Designing a nanobody against the chaperone NapD

NapD is a small chaperone involved in the maturation of periplasmic nitrate reductase, and the version used here comes from Alphaproteobacteria.

The target sequence, which may cover just one domain, is: MLNICGCLVHTMPEMTDSVIAAINEIEGGEVHAQEDGRIVVTVEDTETQRASEQIMDMHQIPGVLTVTLTYHHFEEMGASAPNLDQPTH

The starting nanobody is: EVQLVESGGGLVQPGGSLTLSCAASGSTFGIVAMAWYRQAPGKKRELVAGINIDGYGAYMDSVKGRFTISRDNAKNSVYLQMNSLRAEDTAVYYCAAFQETDSLTEYWGQGTLVTVSS

Co-folded model of the target and the binder:
């Protein structure tokens, strides 16, 4: 039941360090790389906050121009049949 | 294409105030943020303040507490309220807009001069 989103955070380059610090305070957030105002981030669901909410919080960080979803990975998606064993095609 | 027109620059004494305005026109769909940059003689253009479409503003430390950026999304306009101006704020101020379609594109205005002098 793991929901992981990869994001490209565009920030004003001069604000990169403060934006990274704020992202690191997001419980499910992890910074992987940064270059010239582009920050590669993953967020994942936590007990208190869904990945989608973390993405919305990143838009509120001073210096962030926009946050772009680059990929979405869903592990153990809970793809169960209603009430029964998993159907096959 | 996006065109940016700045206004509000001028001569002001130290400690004074000015309000800069910038209006975006043209194909403005997808503008996600706007910002003010400045360039003093002999220096590189530097960020002053930026604001995203949700209204969250960011400031360089040198202007924090003195400058306020705001926007009017309906008019595609951004404003910079500059208070407690100092001689070091003297520069040409440029409006920038960031448009996201397939990629992030930057547009720049022609600049407005702010001179802070006794």
């Amino acid at each position: 039941m793991l929901n992981i989103c990869g994001c490209l955070v565009h920030t004003m380059p001069e604000m990169t360090d403060s934006v990274i610090a704020a992202i690191n305070e997001i419980e499910g957030g992890e910074v992987h790389a940064q270059e010239d105002g582009r920050i590669v981030v993953t967020v994942e669901d936590t007990e208190t906050q869904r990945a989608s909410e973390q993405i919305m919080d990143m838009h509120q960080i001073p210096g962030v121009l926009t946050v772009t979803l680059t990929y979405h990975h869903f592990e153990e998606m809970g793809a169960s049949a209603p009430n029964l064993d998993q159907p096959t095609h | 294409e996006v065109q940016l027109v700045e206004s509000g620059g001028g001569l002001v004494q130290p400690g004074g105030s000015l309000t800069l305005s910038c209006a975006a026109s043209g194909s403005t769909f997808g503008i996600v943020a706007m910002a003010w940059y400045r360039q003093a003689p002999g220096k590189k253009r530097e960020l002053v303040a930026g604001i995203n479409i949700d209204g969250y503003g960011a400031y360089m430390d040198s202007v924090k507490g003195r400058f306020t950026i705001s926007r009017d999304n309906a008019k595609n306009s951004v404003y910079l309220q500059m208070n407690s101006l100092r001689a070091e704020d003297t520069a040409v101020y440029y409006c920038a807009a960031f448009q996201e379609t397939d990629s992030l594109t930057e547009y720049w205005g022609q600049g407005t001069l702010v001179t802070v002098s006794s």

The site on NapD brings together two stretches of chain. One supplies H10, M12, E14 and M15. The other runs from helical H59 and Q60, through a loop spanning I61 to V64, into a strand carrying L65, T66 and T68. Numbering is sequential along each chain, with no antibody scheme applied.

At the start, the nanobody's CDR1 places V32 against target T66 and A33 against target L65. In CDR2, N52 hydrogen-bonds to the target backbone, while Y56 and A58 meet target Q60 and P62. CDR3 contributes F98, E100 and L104, and the framework adds L47 and M60.

Each design makes one substitution in the running best, which is initially the starting nanobody. All structures and outcomes here are computed predictions, and none has been checked at the bench.

1. What does A33→S do in CDR1? Predicted binding is sharply reduced. Alanine rests its methyl group against target L65, whereas the serine variant cannot be placed reliably on NapD. Serine adds only a hydroxyl, so a likely explanation is that a polar group is poorly accommodated beside this leucine. A33 stays.

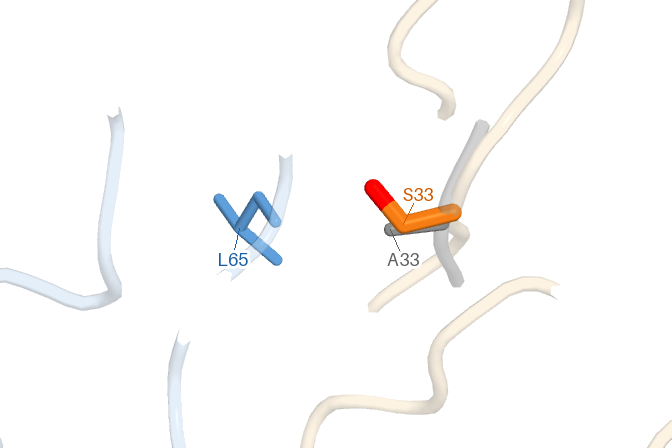
A33→S beside target L65, with the old side chain in gray, the new one in orange and the target in blue. Each close-up shows one of several predicted models, with close polar atoms joined by dashes; only those that persist from model to model count as bonds in the text.

2. How does F98→Y fare in CDR3? It scores above the starting nanobody and becomes the running best. Both rings lie against target L65, so tyrosine preserves the pairing of an aromatic surface with an aliphatic side chain. The added hydroxyl has no evident new partner, and the contacts do not explain the gain.

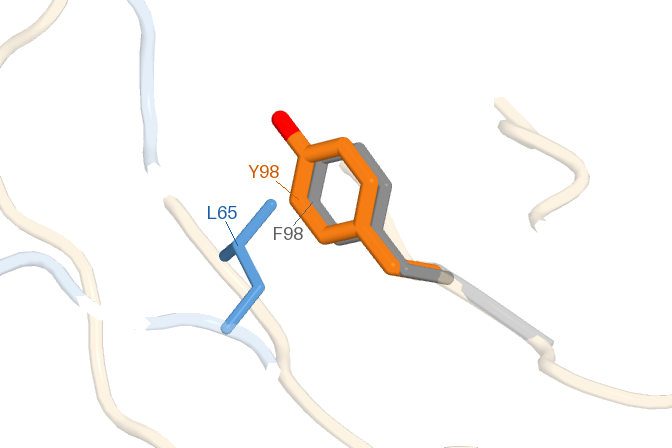
F98→Y, shown with target L65.

3. What happens with G57→L in CDR2? The modelled interaction gets much weaker, and glycine is retained. G57 only grazes target P62, yet with leucine there is no dependable binding arrangement. With so little direct contact to lose, the cause may be a lack of room or a need for glycine's unusual backbone freedom.

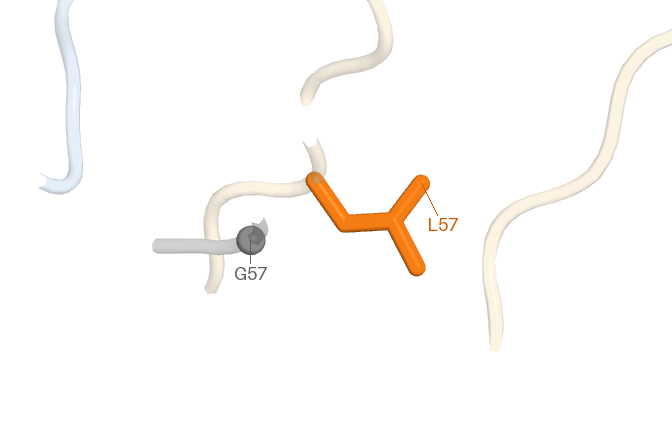
G57→L, with no target residue near enough to appear.

4. What about a shorter branched side chain, G57→V? This design falls far below the running best in silico. Glycine's light touch on target P62 gives way to an uncertain placement of the whole nanobody. Valine is smaller than leucine, but it branches next to the backbone and could constrain the loop just as severely.

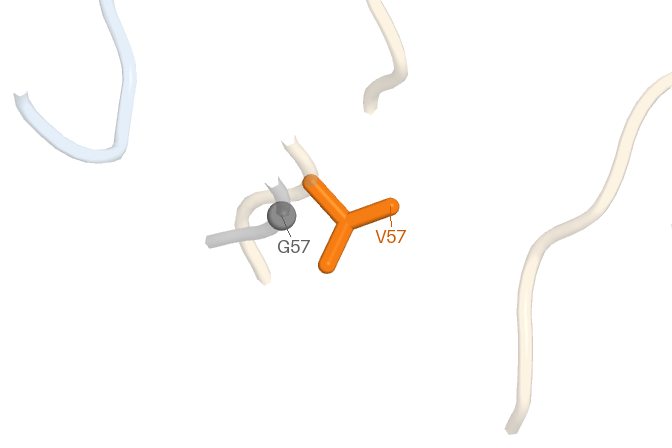
G57→V, without any target residue in drawing range.

5. How does CDR3 respond to E100→Y? Predicted binding is improved, and Y100 joins Y98 in the running best. Glutamate hydrogen-bonds to target T68, while tyrosine leans against that residue instead. The framework also gains contacts, with Y37 meeting target E14 and L47 reaching target M15. An uncharged side chain may suit the partly nonpolar threonine better, although the gain could also come from those more distant contacts.

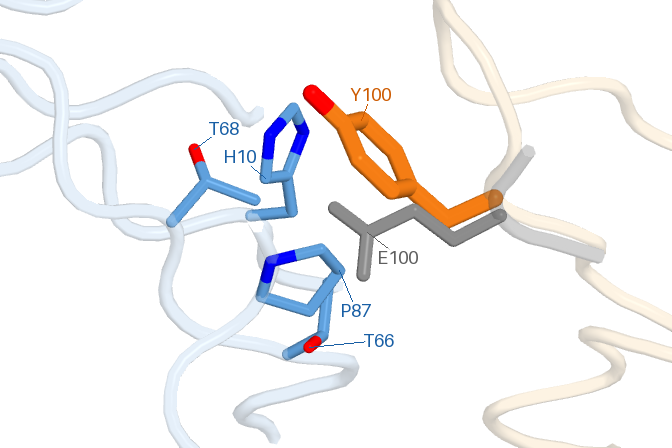
E100→Y among target H10, T66, T68 and P87.

6. What does a polar side chain do in G57→N? The design is far inferior by the score and is set aside. Where glycine brushes target P62, asparagine leaves no trustworthy complex to inspect. Asparagine can often adopt backbone shapes associated with glycine, but it does not stand in here, which suggests that the difficulty goes beyond hydrophobicity.

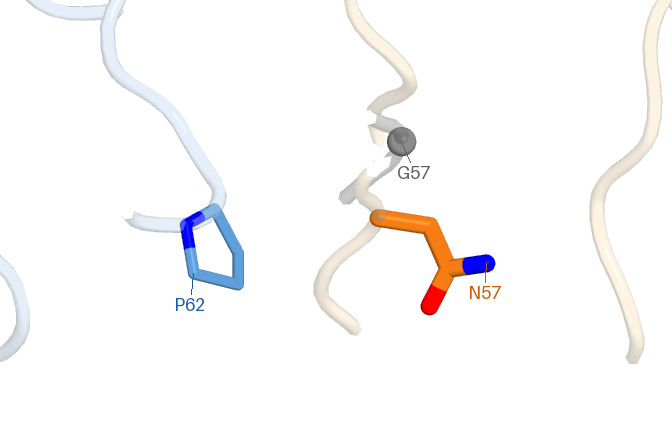
G57→N near target P62.

7. How does an aromatic ring fare in G57→F? It underperforms the running best by a wide margin in silico. A ring can stack on proline, but glycine's marginal contact with target P62 is not replaced by any reliably modelled interaction. The same limits on space or loop shape probably apply.

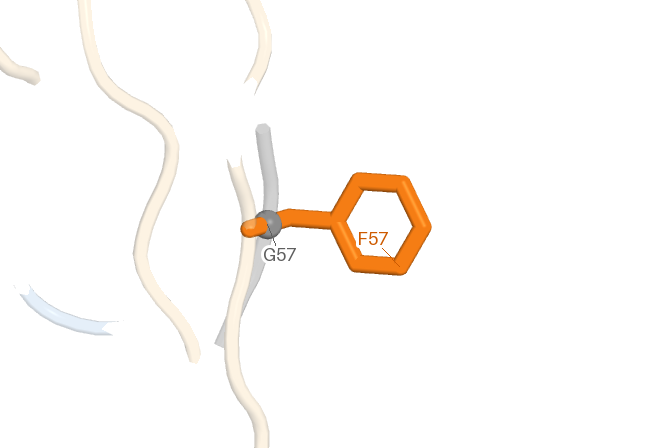
G57→F laid onto the earlier design's pose, with no target residue close enough to draw.

8. What is the effect of A58→Q, one position along? Predicted binding drops steeply, so A58 remains. Alanine sits against target P62, a compact pairing of nonpolar groups, and the glutamine variant has no well-defined placement. Its longer, polar side chain plausibly fails to fit where a methyl group meets the target loop.

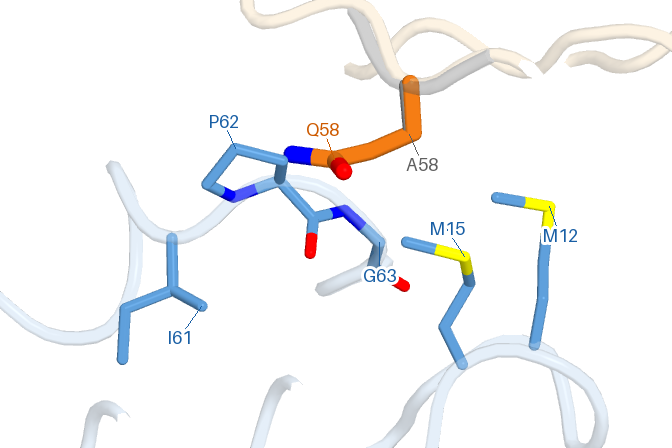
A58→Q overlaid on the earlier design's pose, with target M12, M15, I61, P62 and G63.

9. Where does I53→H in CDR2 rank? It scores about level with the running best, which keeps its isoleucine. Neither side chain makes a consistent contact with NapD. That probably explains why a considerable change in chemistry matters so little, and it shows that a CDR residue need not be part of the interface.

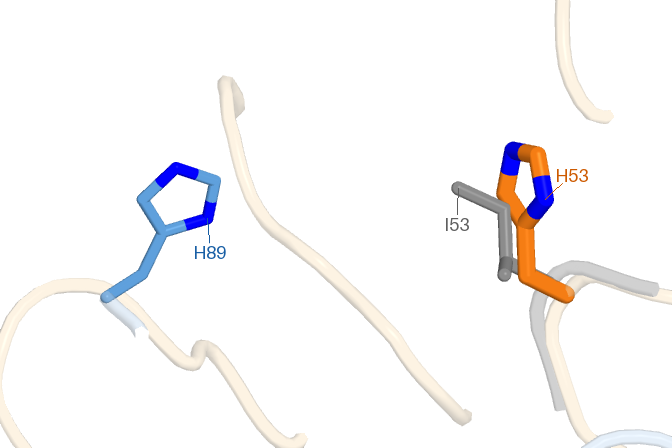
I53→H, shown with target H89.

10. What follows from V32→A in CDR1? The modelled interaction becomes far weaker, and valine stays. V32 lies against target T66, whereas the alanine design has no convincing position on NapD. Removing valine's two methyl groups may leave a gap against the strand or deprive CDR1 of some support.

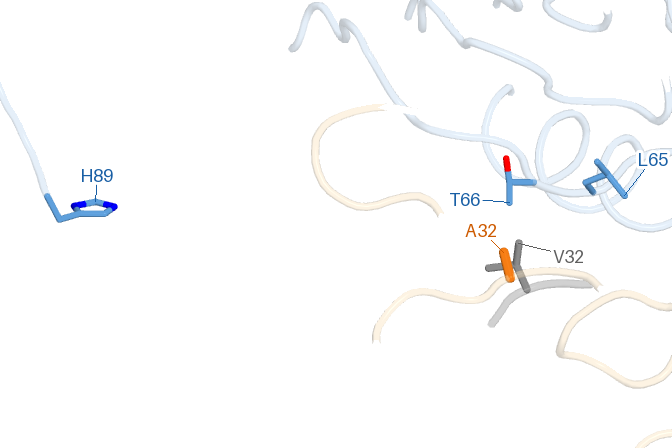
V32→A with target L65, T66 and H89.

11. How does N52→R compare in CDR2? It scores far below the running best and is dropped. Like asparagine, arginine hydrogen-bonds to the backbone of target H59 and V64, and it adds contact with target L65. However, the nanobody shifts, separating its L47 from target E14 and its Y56 from target Q60. The longer side chain appears to reach the same partners at the expense of the surrounding fit.

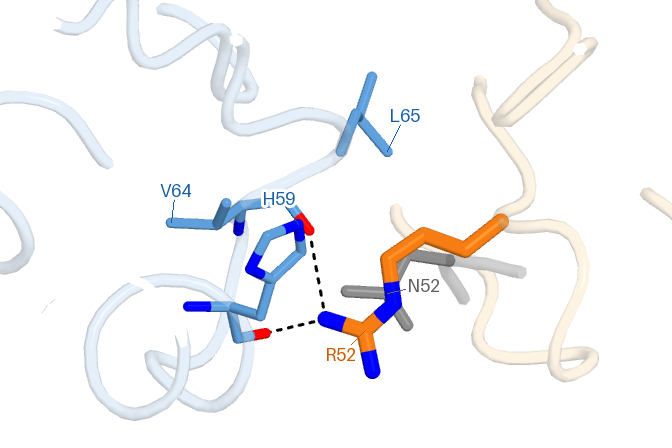
N52→R alongside target H59, V64 and L65.

12. What does the compact polar substitution N52→T do? Predicted binding is greatly reduced. Asparagine links to the backbone of target H59 and V64, while the threonine complex is too uncertain for contacts to be assigned. Threonine can form hydrogen bonds, but it probably lacks the reach and geometry of the amide.

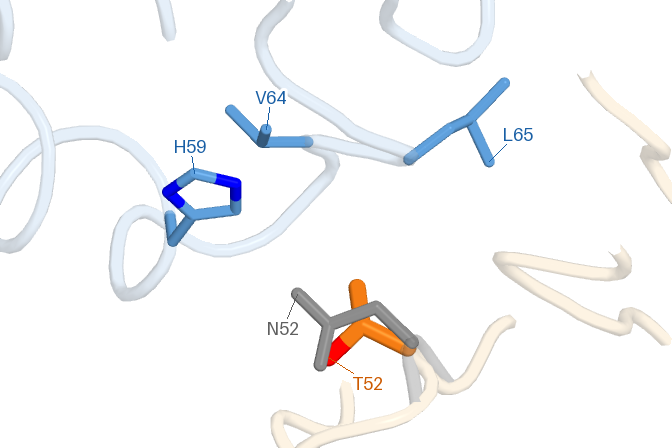
N52→T placed on the earlier design's pose, with target H59, V64 and L65.

13. How does the nanobody respond to G57→I? The design underperforms heavily in silico, leaving the running best as it is. Glycine skims target P62, and isoleucine yields no credible bound arrangement. Together with leucine, valine, asparagine and phenylalanine, this points to a position that needs either minimal bulk or a backbone conformation peculiar to glycine.

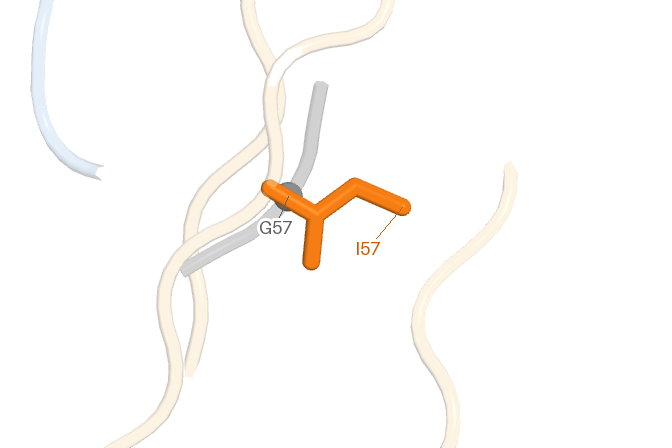
G57→I superimposed on the earlier design's pose, with no target residue near enough to show.

14. What comes of Y56→I in CDR2? The modelled interaction gets stronger, and I56 is carried forward with Y98 and Y100. Tyrosine contacts target Q60, while isoleucine fits against both Q60 and P62. Nearby, nanobody D54 gains a hydrogen bond to target Q60. The compact, branched side chain may complement the proline ring and let CDR2 settle more snugly.

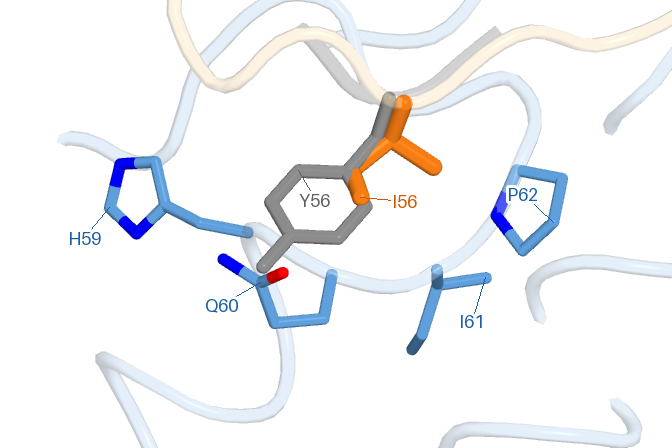
Y56→I with target H59, Q60, I61 and P62.

15. What does exchanging a ring for an aliphatic chain do in Y100→L? Predicted binding is essentially unchanged, so the running best keeps Y100. Leucine rests against target T68 just as tyrosine does. This suggests that tyrosine's advantage over glutamate comes from uncharged bulk, with no special need for the ring or its hydroxyl.

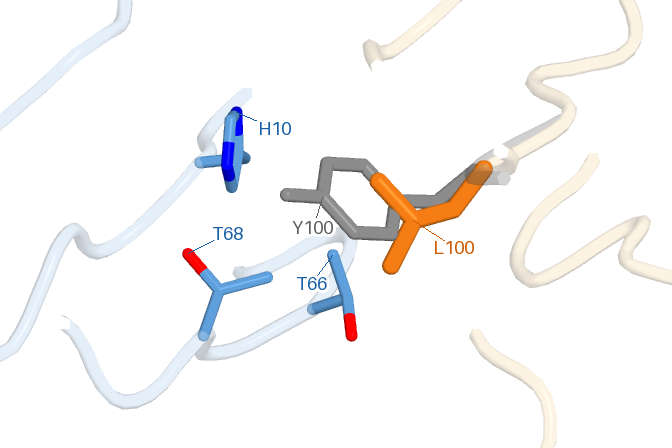
Y100→L beside target H10, T66 and T68.

16. How does Y98→T fare in the same loop? It is markedly inferior by the score, and Y98 is kept. Tyrosine sits firmly against target L65, which threonine scarcely reaches. Nanobody Y37 also loses a hydrogen bond to target E14, and nanobody L47 loses contact with target M15. A large ring at this position seems to cover the leucine and help seat the framework.

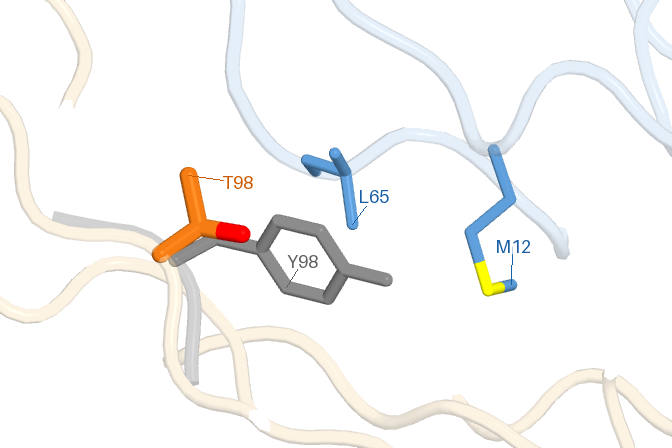
Y98→T, shown with target M12 and L65.

17. What happens when G50→D adds a charge to CDR2? Predicted binding is much reduced, so glycine remains. G50 makes only glancing contact with target M12, and the aspartate design cannot be positioned with any certainty. A carboxylate near methionine may be costly to bury, though this substitution alone cannot separate charge from size or backbone effects.

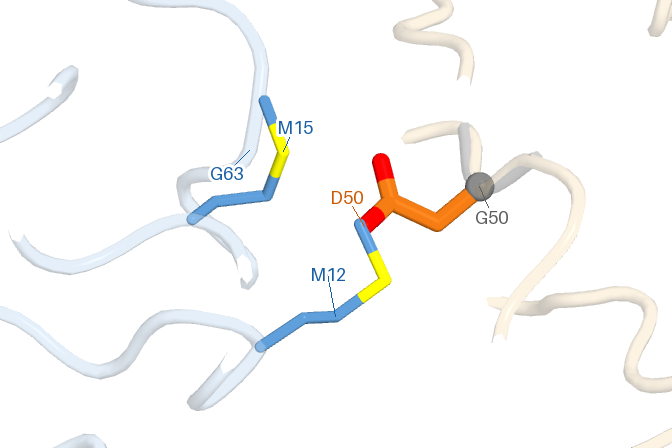
G50→D laid over the earlier design's pose, with target M12, M15 and G63.

18. What is the effect of the aromatic substitution N52→F? The design scores far below the running best and is not adopted. Phenylalanine's side chain cannot reproduce asparagine's hydrogen bonds to the backbone of target H59 and V64, and no reliable complex emerges. Read alongside arginine and threonine, this suggests that the position needs both hydrogen-bonding ability and a particular length.

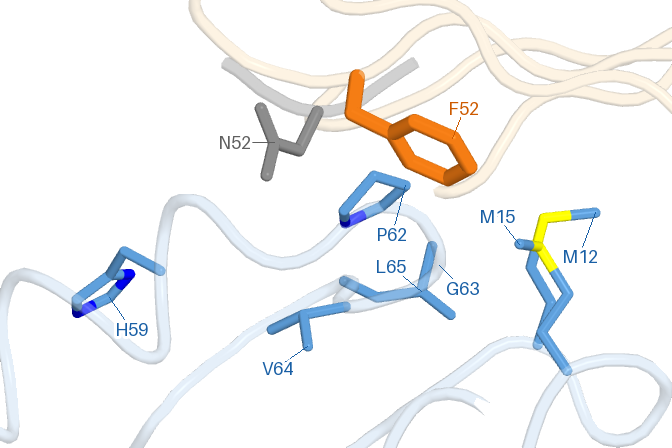
N52→F among target residues including H59, P62, V64 and L65.

The best design overall combines Y56→I, F98→Y and E100→Y. It scores far above the starting nanobody, and its interface is predicted with confidence.

Its sequence is: EVQLVESGGGLVQPGGSLTLSCAASGSTFGIVAMAWYRQAPGKKRELVAGINIDGIGAYMDSVKGRFTISRDNAKNSVYLQMNSLRAEDTAVYYCAAYQYTDSLTEYWGQGTLVTVSS

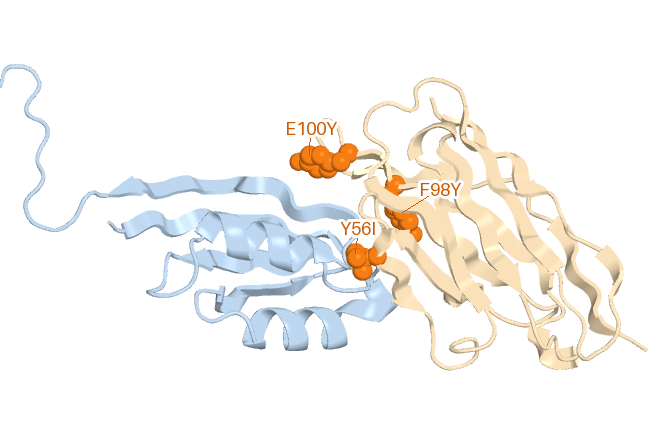
The whole final complex, with NapD in pale blue, the nanobody in pale orange and the side chains that differ from the start as orange spheres.

Along NapD's strand, the predictions favor largely nonpolar side chains matched to the available space. Target L65 is best served by a small alanine at nanobody position 33 and an aromatic ring at 98, preferably tyrosine. Valine at 32 suits target T66, and either tyrosine or leucine at 100 suits target T68.

Around the target's helix and loop, they favor asparagine at nanobody position 52 to bond with the backbone of target H59 and V64. Isoleucine at 56 and alanine at 58 cover target P62, while nanobody D54 bonds to target Q60. The rest of the modelled interface is not varied here: framework Y37, L47 and M60 together cover target M12, E14 and M15, and nanobody L104 meets target H10.

In the nanobody, the predictions argue against replacing G57, putting aspartate at 50, or exchanging the alanines at 33 and 58 for polar residues. They also disfavor shrinking the side chains at 32 and 98 or altering the reach of N52. Position 53 looks more forgiving, but the small residues at this interface are best left small.